# Recognising an acidic and aromatic patch on a macro domain

A surface that mixes carboxylates with tyrosine rings poses a double problem: a binder must replace the water around the charges while fitting nonpolar groups against the rings. Here a nanobody faced such a site on a macro domain-containing protein.

Target sequence: MNIDIIVGDITALDVDAIVNAANSTLLGGGGVDGAIHRAAGPRLMEACLAIPELSPGVRCPTGEARITAGFDLKARYIIHTVGPIWLGGQSGEPEQLASCYRQSLALATEYDLASIAFPAISCGVYGYPPHRAARVAVRTLLDAPEGGPSVVRVCCFSEDMAATWREALSGAR

Starting nanobody: DVQLQASGGGSVQAGGSLRLSCVASQNIKDANSLGWYRQVPGSQRERVALIRGESIEYAGSVEGRFTISRDNAKNSIYLQMNNLKPEDSAVYYCRAIYDGIYWGQGTQVTVSS

The target site included helical Glu110 and Tyr111, strand residues Ala69 and Tyr77, and loop residues Asp16, Arg76, Asp112, Leu113 and Ala114. Numbering is sequential along each chain and follows no antibody scheme.

All structures and binding outcomes came from prediction, not measurement. A script chose each trial's nanobody mutations and applied them to the working design, the best so far.

## 1. I97V, G100F, I101M

In the binder's CDR3 loop, Ile97 lay against target Tyr111 and Asp112, Gly100 grazed Tyr111, and Ile101 met Glu110 and Tyr111. Predicted affinity was far lower. No reliable complex emerged, so contacts could not explain the loss.

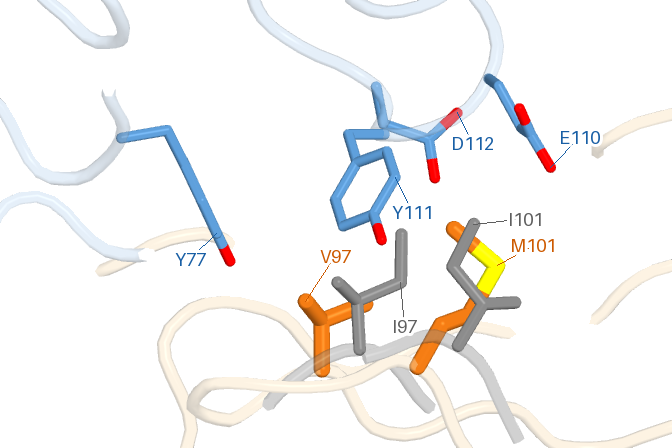
I97V and I101M beside target Tyr77, Glu110, Tyr111 and Asp112, with old side chains gray, new ones orange and target residues blue. In every panel, a dashed line is a polar contact in that particular model; the discussion ignores those that don't recur across predictions.

## 2. N32Y, R95Q, G100L

Asn32 in CDR1 hydrogen-bonded to target Tyr77. In CDR3, Arg95 bonded to the target's Glu110 backbone and formed a salt bridge with Asp112, while Gly100 skimmed Tyr111. The variant was a much poorer predicted binder, with no dependable pose. Removing a positive partner of Asp112 may have contributed.

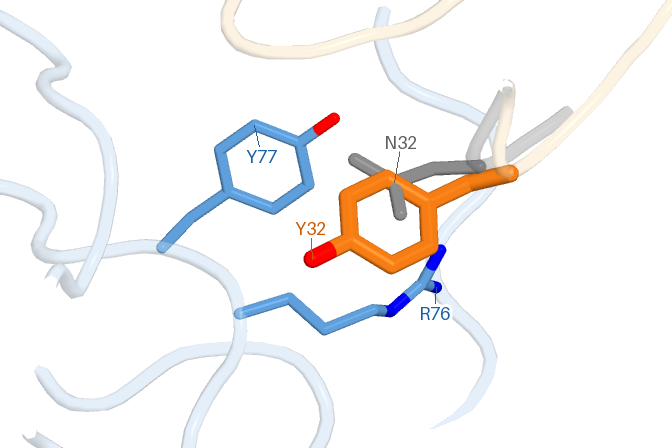
N32Y near target Arg76 and Tyr77.

## 3. L50I, I97V, I101H

Leu50 in CDR2 rested on target Asp112, and the two isoleucines together covered target Glu110 through Asp112. The combination was computed to be strongly unfavorable. Its placement was uncertain, and no single mutation could be blamed.

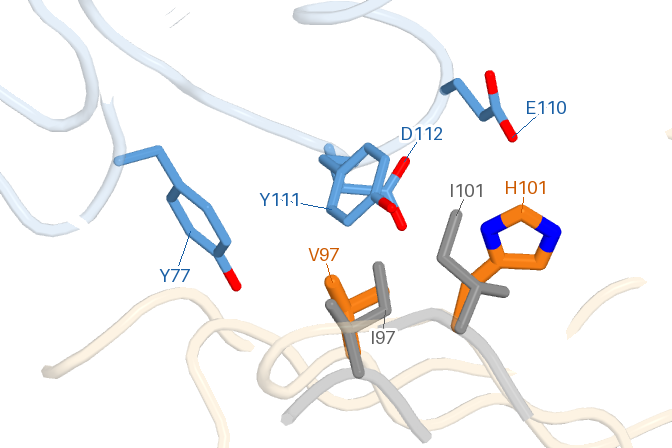
I97V and I101H with target Tyr77, Glu110, Tyr111 and Asp112.

## 4. K29S, N32L, D99E

Lys29 in CDR1 had no steady contact, Asn32 bonded to target Tyr77, and Asp99 in CDR3 brushed target Tyr77 and Tyr111. A far weaker binder was expected. Leucine cannot make asparagine's side-chain hydrogen bonds, but without a credible complex the cause stayed unknown.

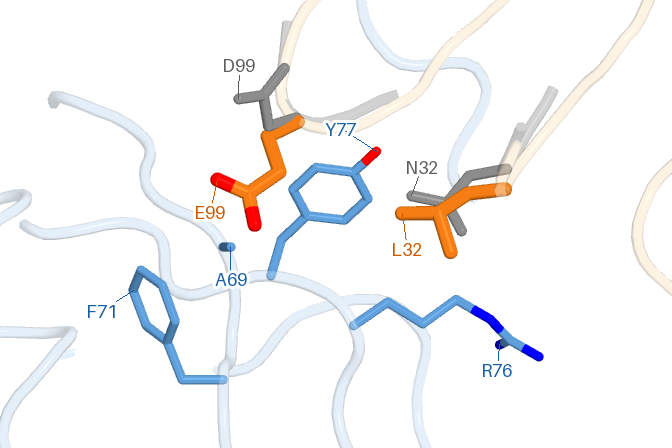
N32L and D99E near target Ala69, Phe71, Arg76 and Tyr77.

## 5. R52F, Y98N, I101K

Arg52 in CDR2 bonded to the target's Asp112 backbone and touched Ala114. In CDR3, the Tyr98 backbone bonded to target Tyr77, and Ile101 met target Glu110 and Tyr111. These mutations were predicted to be very harmful, leaving no clear pose. Losing the hydrogen-bond donor at position 52 was one possible cause.

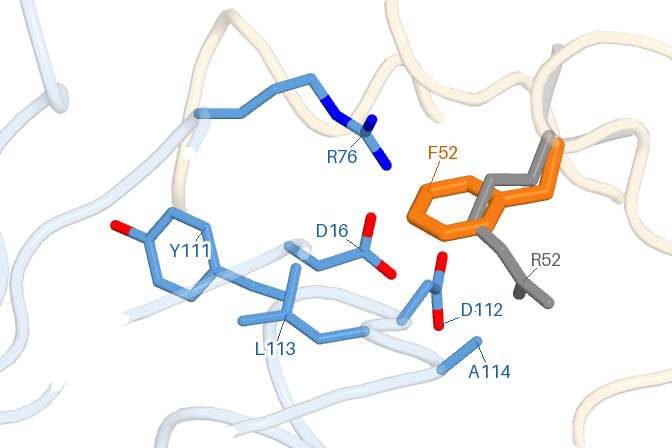
R52F, laid onto the working design's pose, near target Asp112, Leu113 and Ala114.

## 6. N32Y, L50A, R52S

Asn32 engaged target Tyr77, while Leu50 and Arg52 both contacted target Asp112. Predicted affinity was much lower. The nanobody could not be placed confidently, perhaps because two shortened CDR2 side chains withdrew support from that target loop.

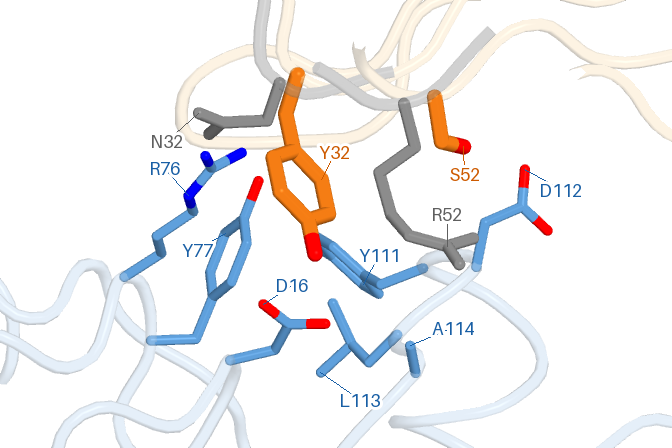
N32Y and R52S with target Arg76, Tyr77, Asp112 and Ala114.

## 7. I101V

Ile101 leaned on the target helix at Glu110 and Tyr111. The mutant was a poorer predicted binder. Valine, one carbon smaller, kept the Tyr111 contact but lost Glu110, suggesting that the reach to span both residues mattered.

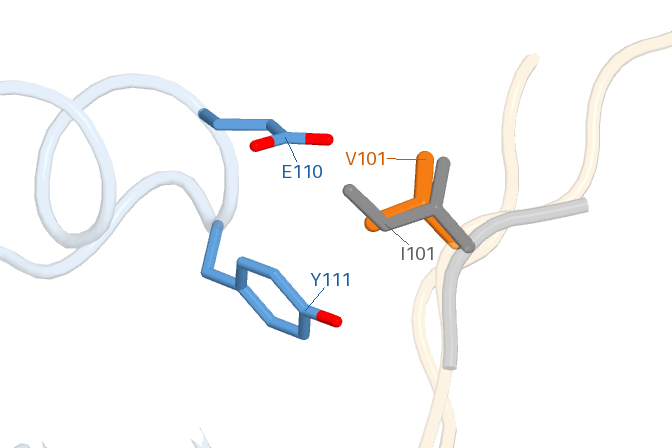
I101V beside target Glu110 and Tyr111.

## 8. S33R, L50G, Y98K

Ser33 in CDR1 hydrogen-bonded to target Asp112, which Leu50 also touched, and Tyr98 made its backbone bond to target Tyr77. The set was computed to be highly unfavorable, and no trustworthy complex resulted. Arginine could complement Asp112 in charge, but may have been too large for serine's place.

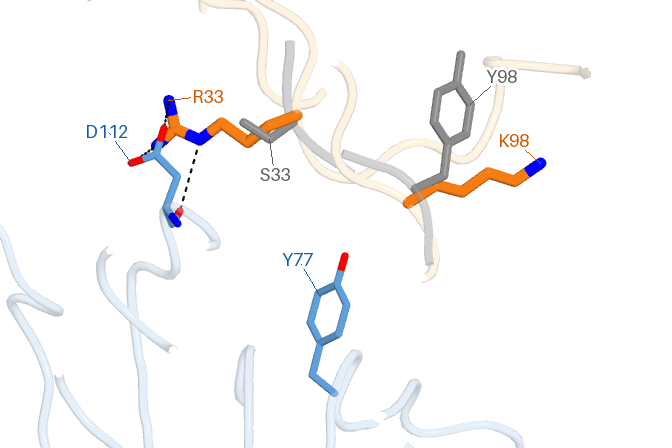
S33R and Y98K near target Tyr77 and Asp112.

## 9. L50I

Leu50 sat against target Asp112. The mutation was predicted to be harmless but offered no clear gain, so the starting sequence remained the working design. Isoleucine preserved the contact, and binder Arg52 added packing against Asp112. The position apparently tolerated a shift in branching.

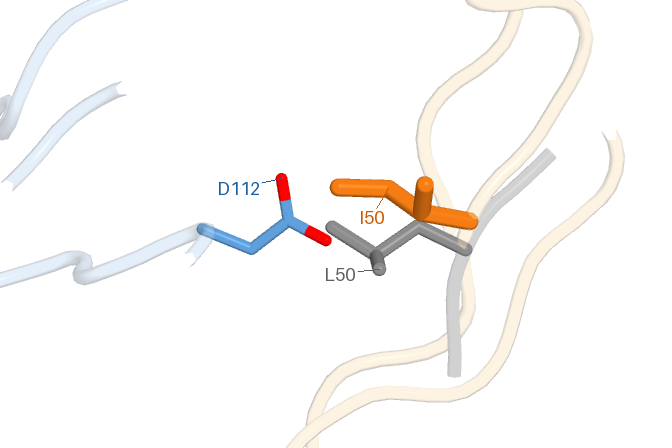
L50I beside target Asp112.

## 10. S33A, L50Y, D99N

Ser33 and Leu50 met target Asp112, and Asp99 lightly touched target Tyr77 and Tyr111. The variant was expected to be a much weaker binder and had no settled pose. Deleting serine's hydroxyl or adding a bulky ring could have disturbed the fit around Asp112.

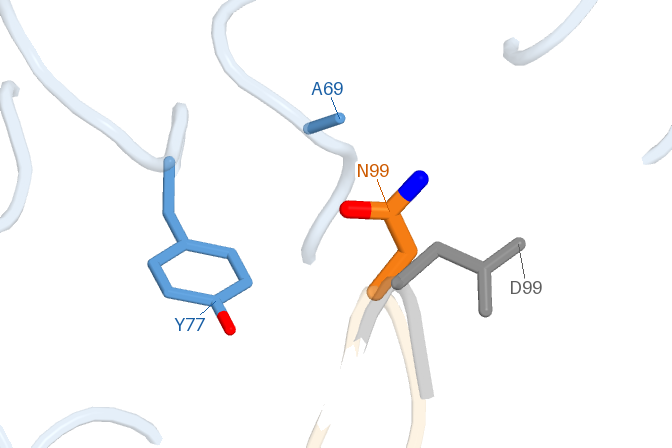
D99N near target Ala69 and Tyr77.

## 11. L50I, R52W, G100L

Leu50 touched target Asp112, Arg52 bonded to that residue's backbone, and Gly100 grazed target Tyr111. Predicted affinity fell sharply, and the binding geometry was unresolved. Since L50I alone had been tolerated, suspicion fell on the large hydrophobic replacements at positions 52 and 100.

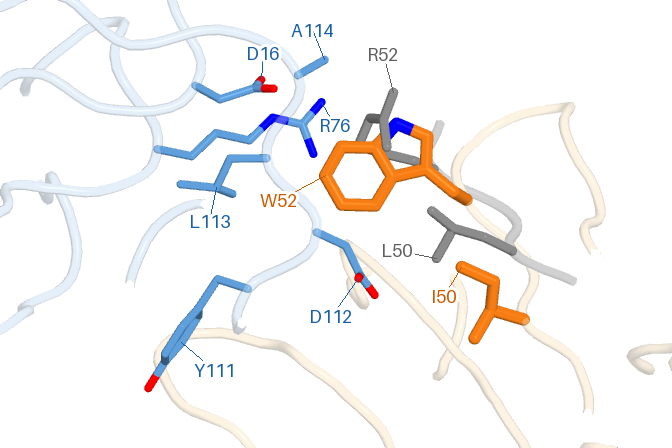
R52W and L50I with target Asp112, Leu113 and Ala114.

## 12. N32K, R95Y, I101V

Asn32 bonded to target Tyr77, Arg95 linked target Glu110 and Asp112, and Ile101 lay on the target helix. The result was a far poorer predicted binder, lacking a reliable pose. I101V had been unfavorable alone, and removing the Arg95 salt bridge plausibly added to the cost.

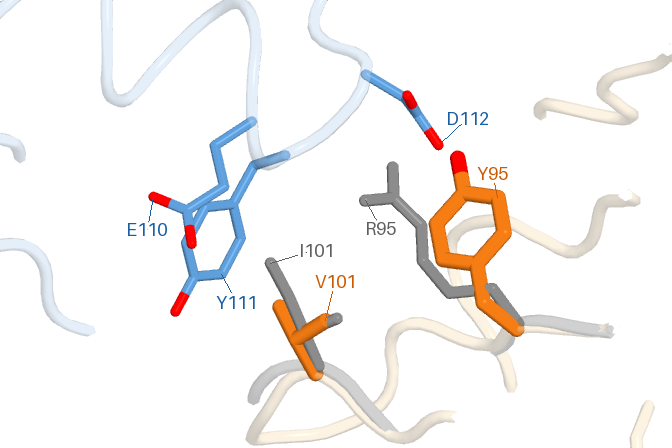
I101V and R95Y, laid onto the working design's pose, beside target Glu110, Tyr111 and Asp112.

## 13. L50N, I97V, G100D

Leu50 and Ile97 both touched target Asp112. Ile97 also met target Tyr111, which Gly100 only brushed. Predicted affinity was higher, and this variant became the working design.

Asp100 hydrogen-bonded to target Tyr111, Val97 kept only the Tyr111 contact, and Asn50 scarcely reached target Asp112. Elsewhere, the binder's Asp30 backbone bonded to target Arg76, and Asp99 settled against target Ala69. Asn32 switched its hydrogen bond from target Tyr77 to the Tyr111 backbone, while framework Tyr37 lost its bond to target Asp112. The new contacts may have outweighed those lost, but no mutation could be credited separately.

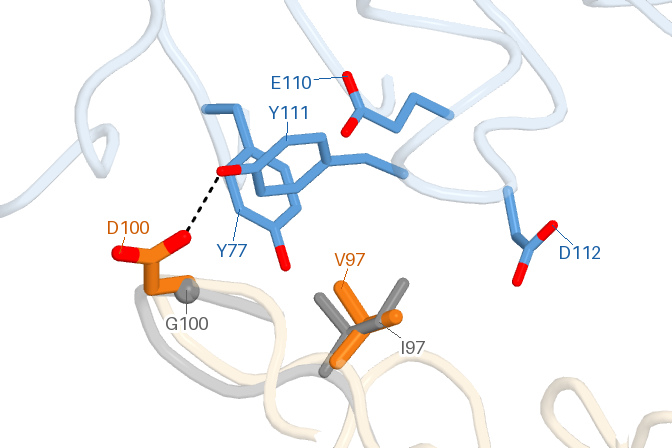
I97V and G100D near target Tyr77, Glu110, Tyr111 and Asp112.

## 14. N32F

Asn32 now lay against target Arg76 and Tyr77 and bonded to the Tyr111 backbone. The mutation was computed to be favorable and was carried forward.

Phe32 contacted target Asp16, Arg76, Tyr77 and Leu113, and binder Asp99 gained a salt bridge with Arg76. The hydrogen bonds from binder positions 30, 32 and 100 disappeared. Broader packing by the flat, nonpolar ring, together with the new ion pair, probably more than compensated.

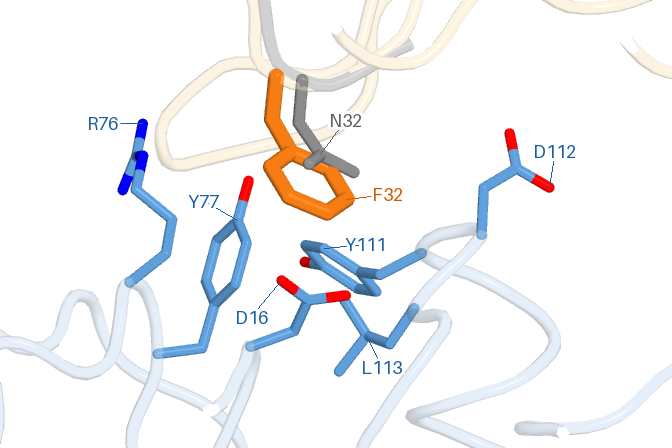
N32F among target Asp16, Arg76, Tyr77 and Leu113.

## 15. F32Y, R52G, D99N

Phe32 covered the patch around target Tyr77, Arg52 held the target's Asp112 backbone, and Asp99 paired with target Arg76. The mutations were predicted to be severely harmful and were discarded. No convincing complex remained. Burying a hydroxyl, deleting the arginine side chain or neutralising the aspartate could each have contributed.

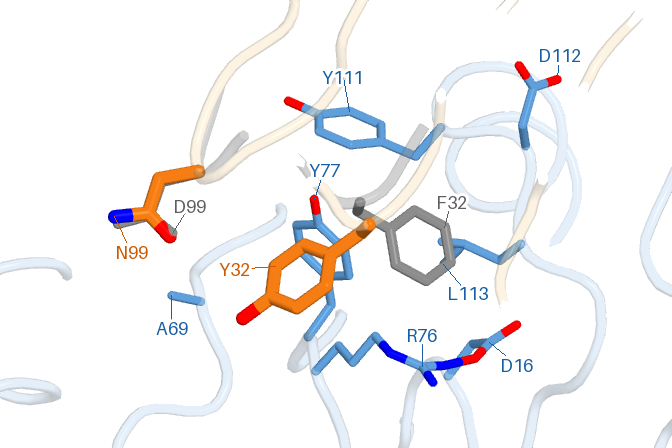
F32Y and D99N with target Asp16, Ala69, Arg76, Tyr77 and Leu113.

## 16. S33T, N50L, Y98F

Ser33 bonded to target Asp112, which Asn50 hardly touched, and the Tyr98 backbone bonded to target Arg76 and Tyr77. Expected to be a stronger binder, the variant became the working design.

Thr33 kept serine's hydrogen bond and packing, the restored Leu50 lay against target Asp112, and framework Arg47 regained the salt bridge it had made with Asp112 at the start. Phe98 retained only the backbone bond to target Tyr77. Fuller enclosure of Asp112 was a plausible reason, although the mutations came together.

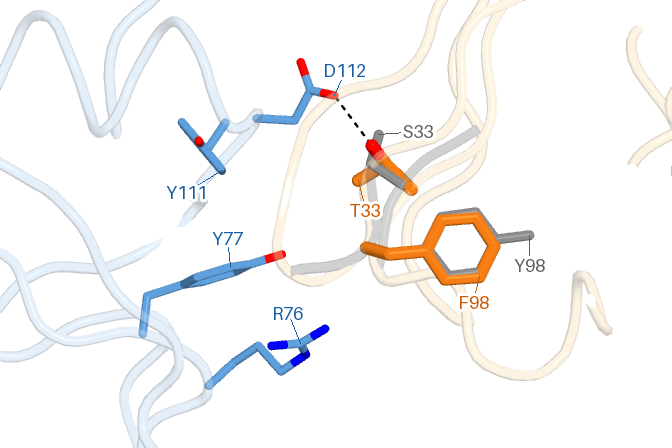
Y98F and S33T near target Arg76, Tyr77, Tyr111 and Asp112.

## 17. F98Y

Phe98 bonded to target Tyr77 through its own backbone. Predicted affinity was essentially unchanged, and phenylalanine stayed. Tyrosine made the same bond, which does not involve the ring hydroxyl. The preceding gain therefore probably arose from S33T, N50L or both.

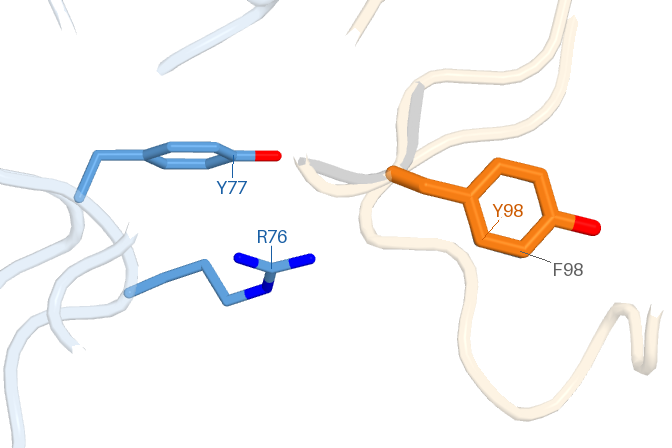
F98Y beside target Arg76 and Tyr77.

## What this target wants from a binder

The best design came from trial 16. Carrying N32F, S33T, I97V, Y98F and G100D, it was a far better predicted binder than the start, with a confidently modelled interface.

Final nanobody: DVQLQASGGGSVQAGGSLRLSCVASQNIKDAFTLGWYRQVPGSQRERVALIRGESIEYAGSVEGRFTISRDNAKNSIYLQMNNLKPEDSAVYYCRAVFDDIYWGQGTQVTVSS

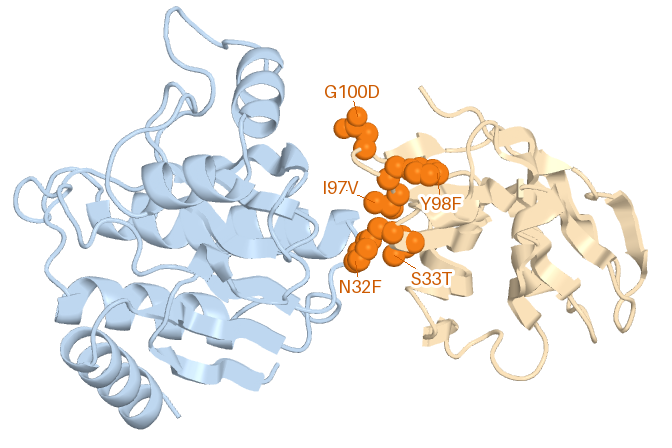
The whole final complex, with the target pale blue, the binder pale orange and side chains that differ from the start as orange spheres.

The predictions favored surrounding target Asp112 with positive charges at binder positions 47 and 95, a small hydroxyl-bearing side chain at 33, aliphatic packing at 50, and arginine at 52 to bond its backbone. Around target Arg76 and Tyr77, they favored phenylalanine at binder position 32, accompanied by aspartate at 99 and a backbone bond from either phenylalanine or tyrosine at 98. Against the target helix, valine sufficed at binder position 97, aspartate was accommodated at 100, and isoleucine was preferred at 101.

The predictions argued most directly against shortening Ile101. Replacing Arg52 or Arg95, placing bulky hydrophobic residues at 100, or putting tyrosine, leucine or lysine at 32 always accompanied large predicted losses. Those mutations were tried only in combinations, so their individual costs remained uncertain.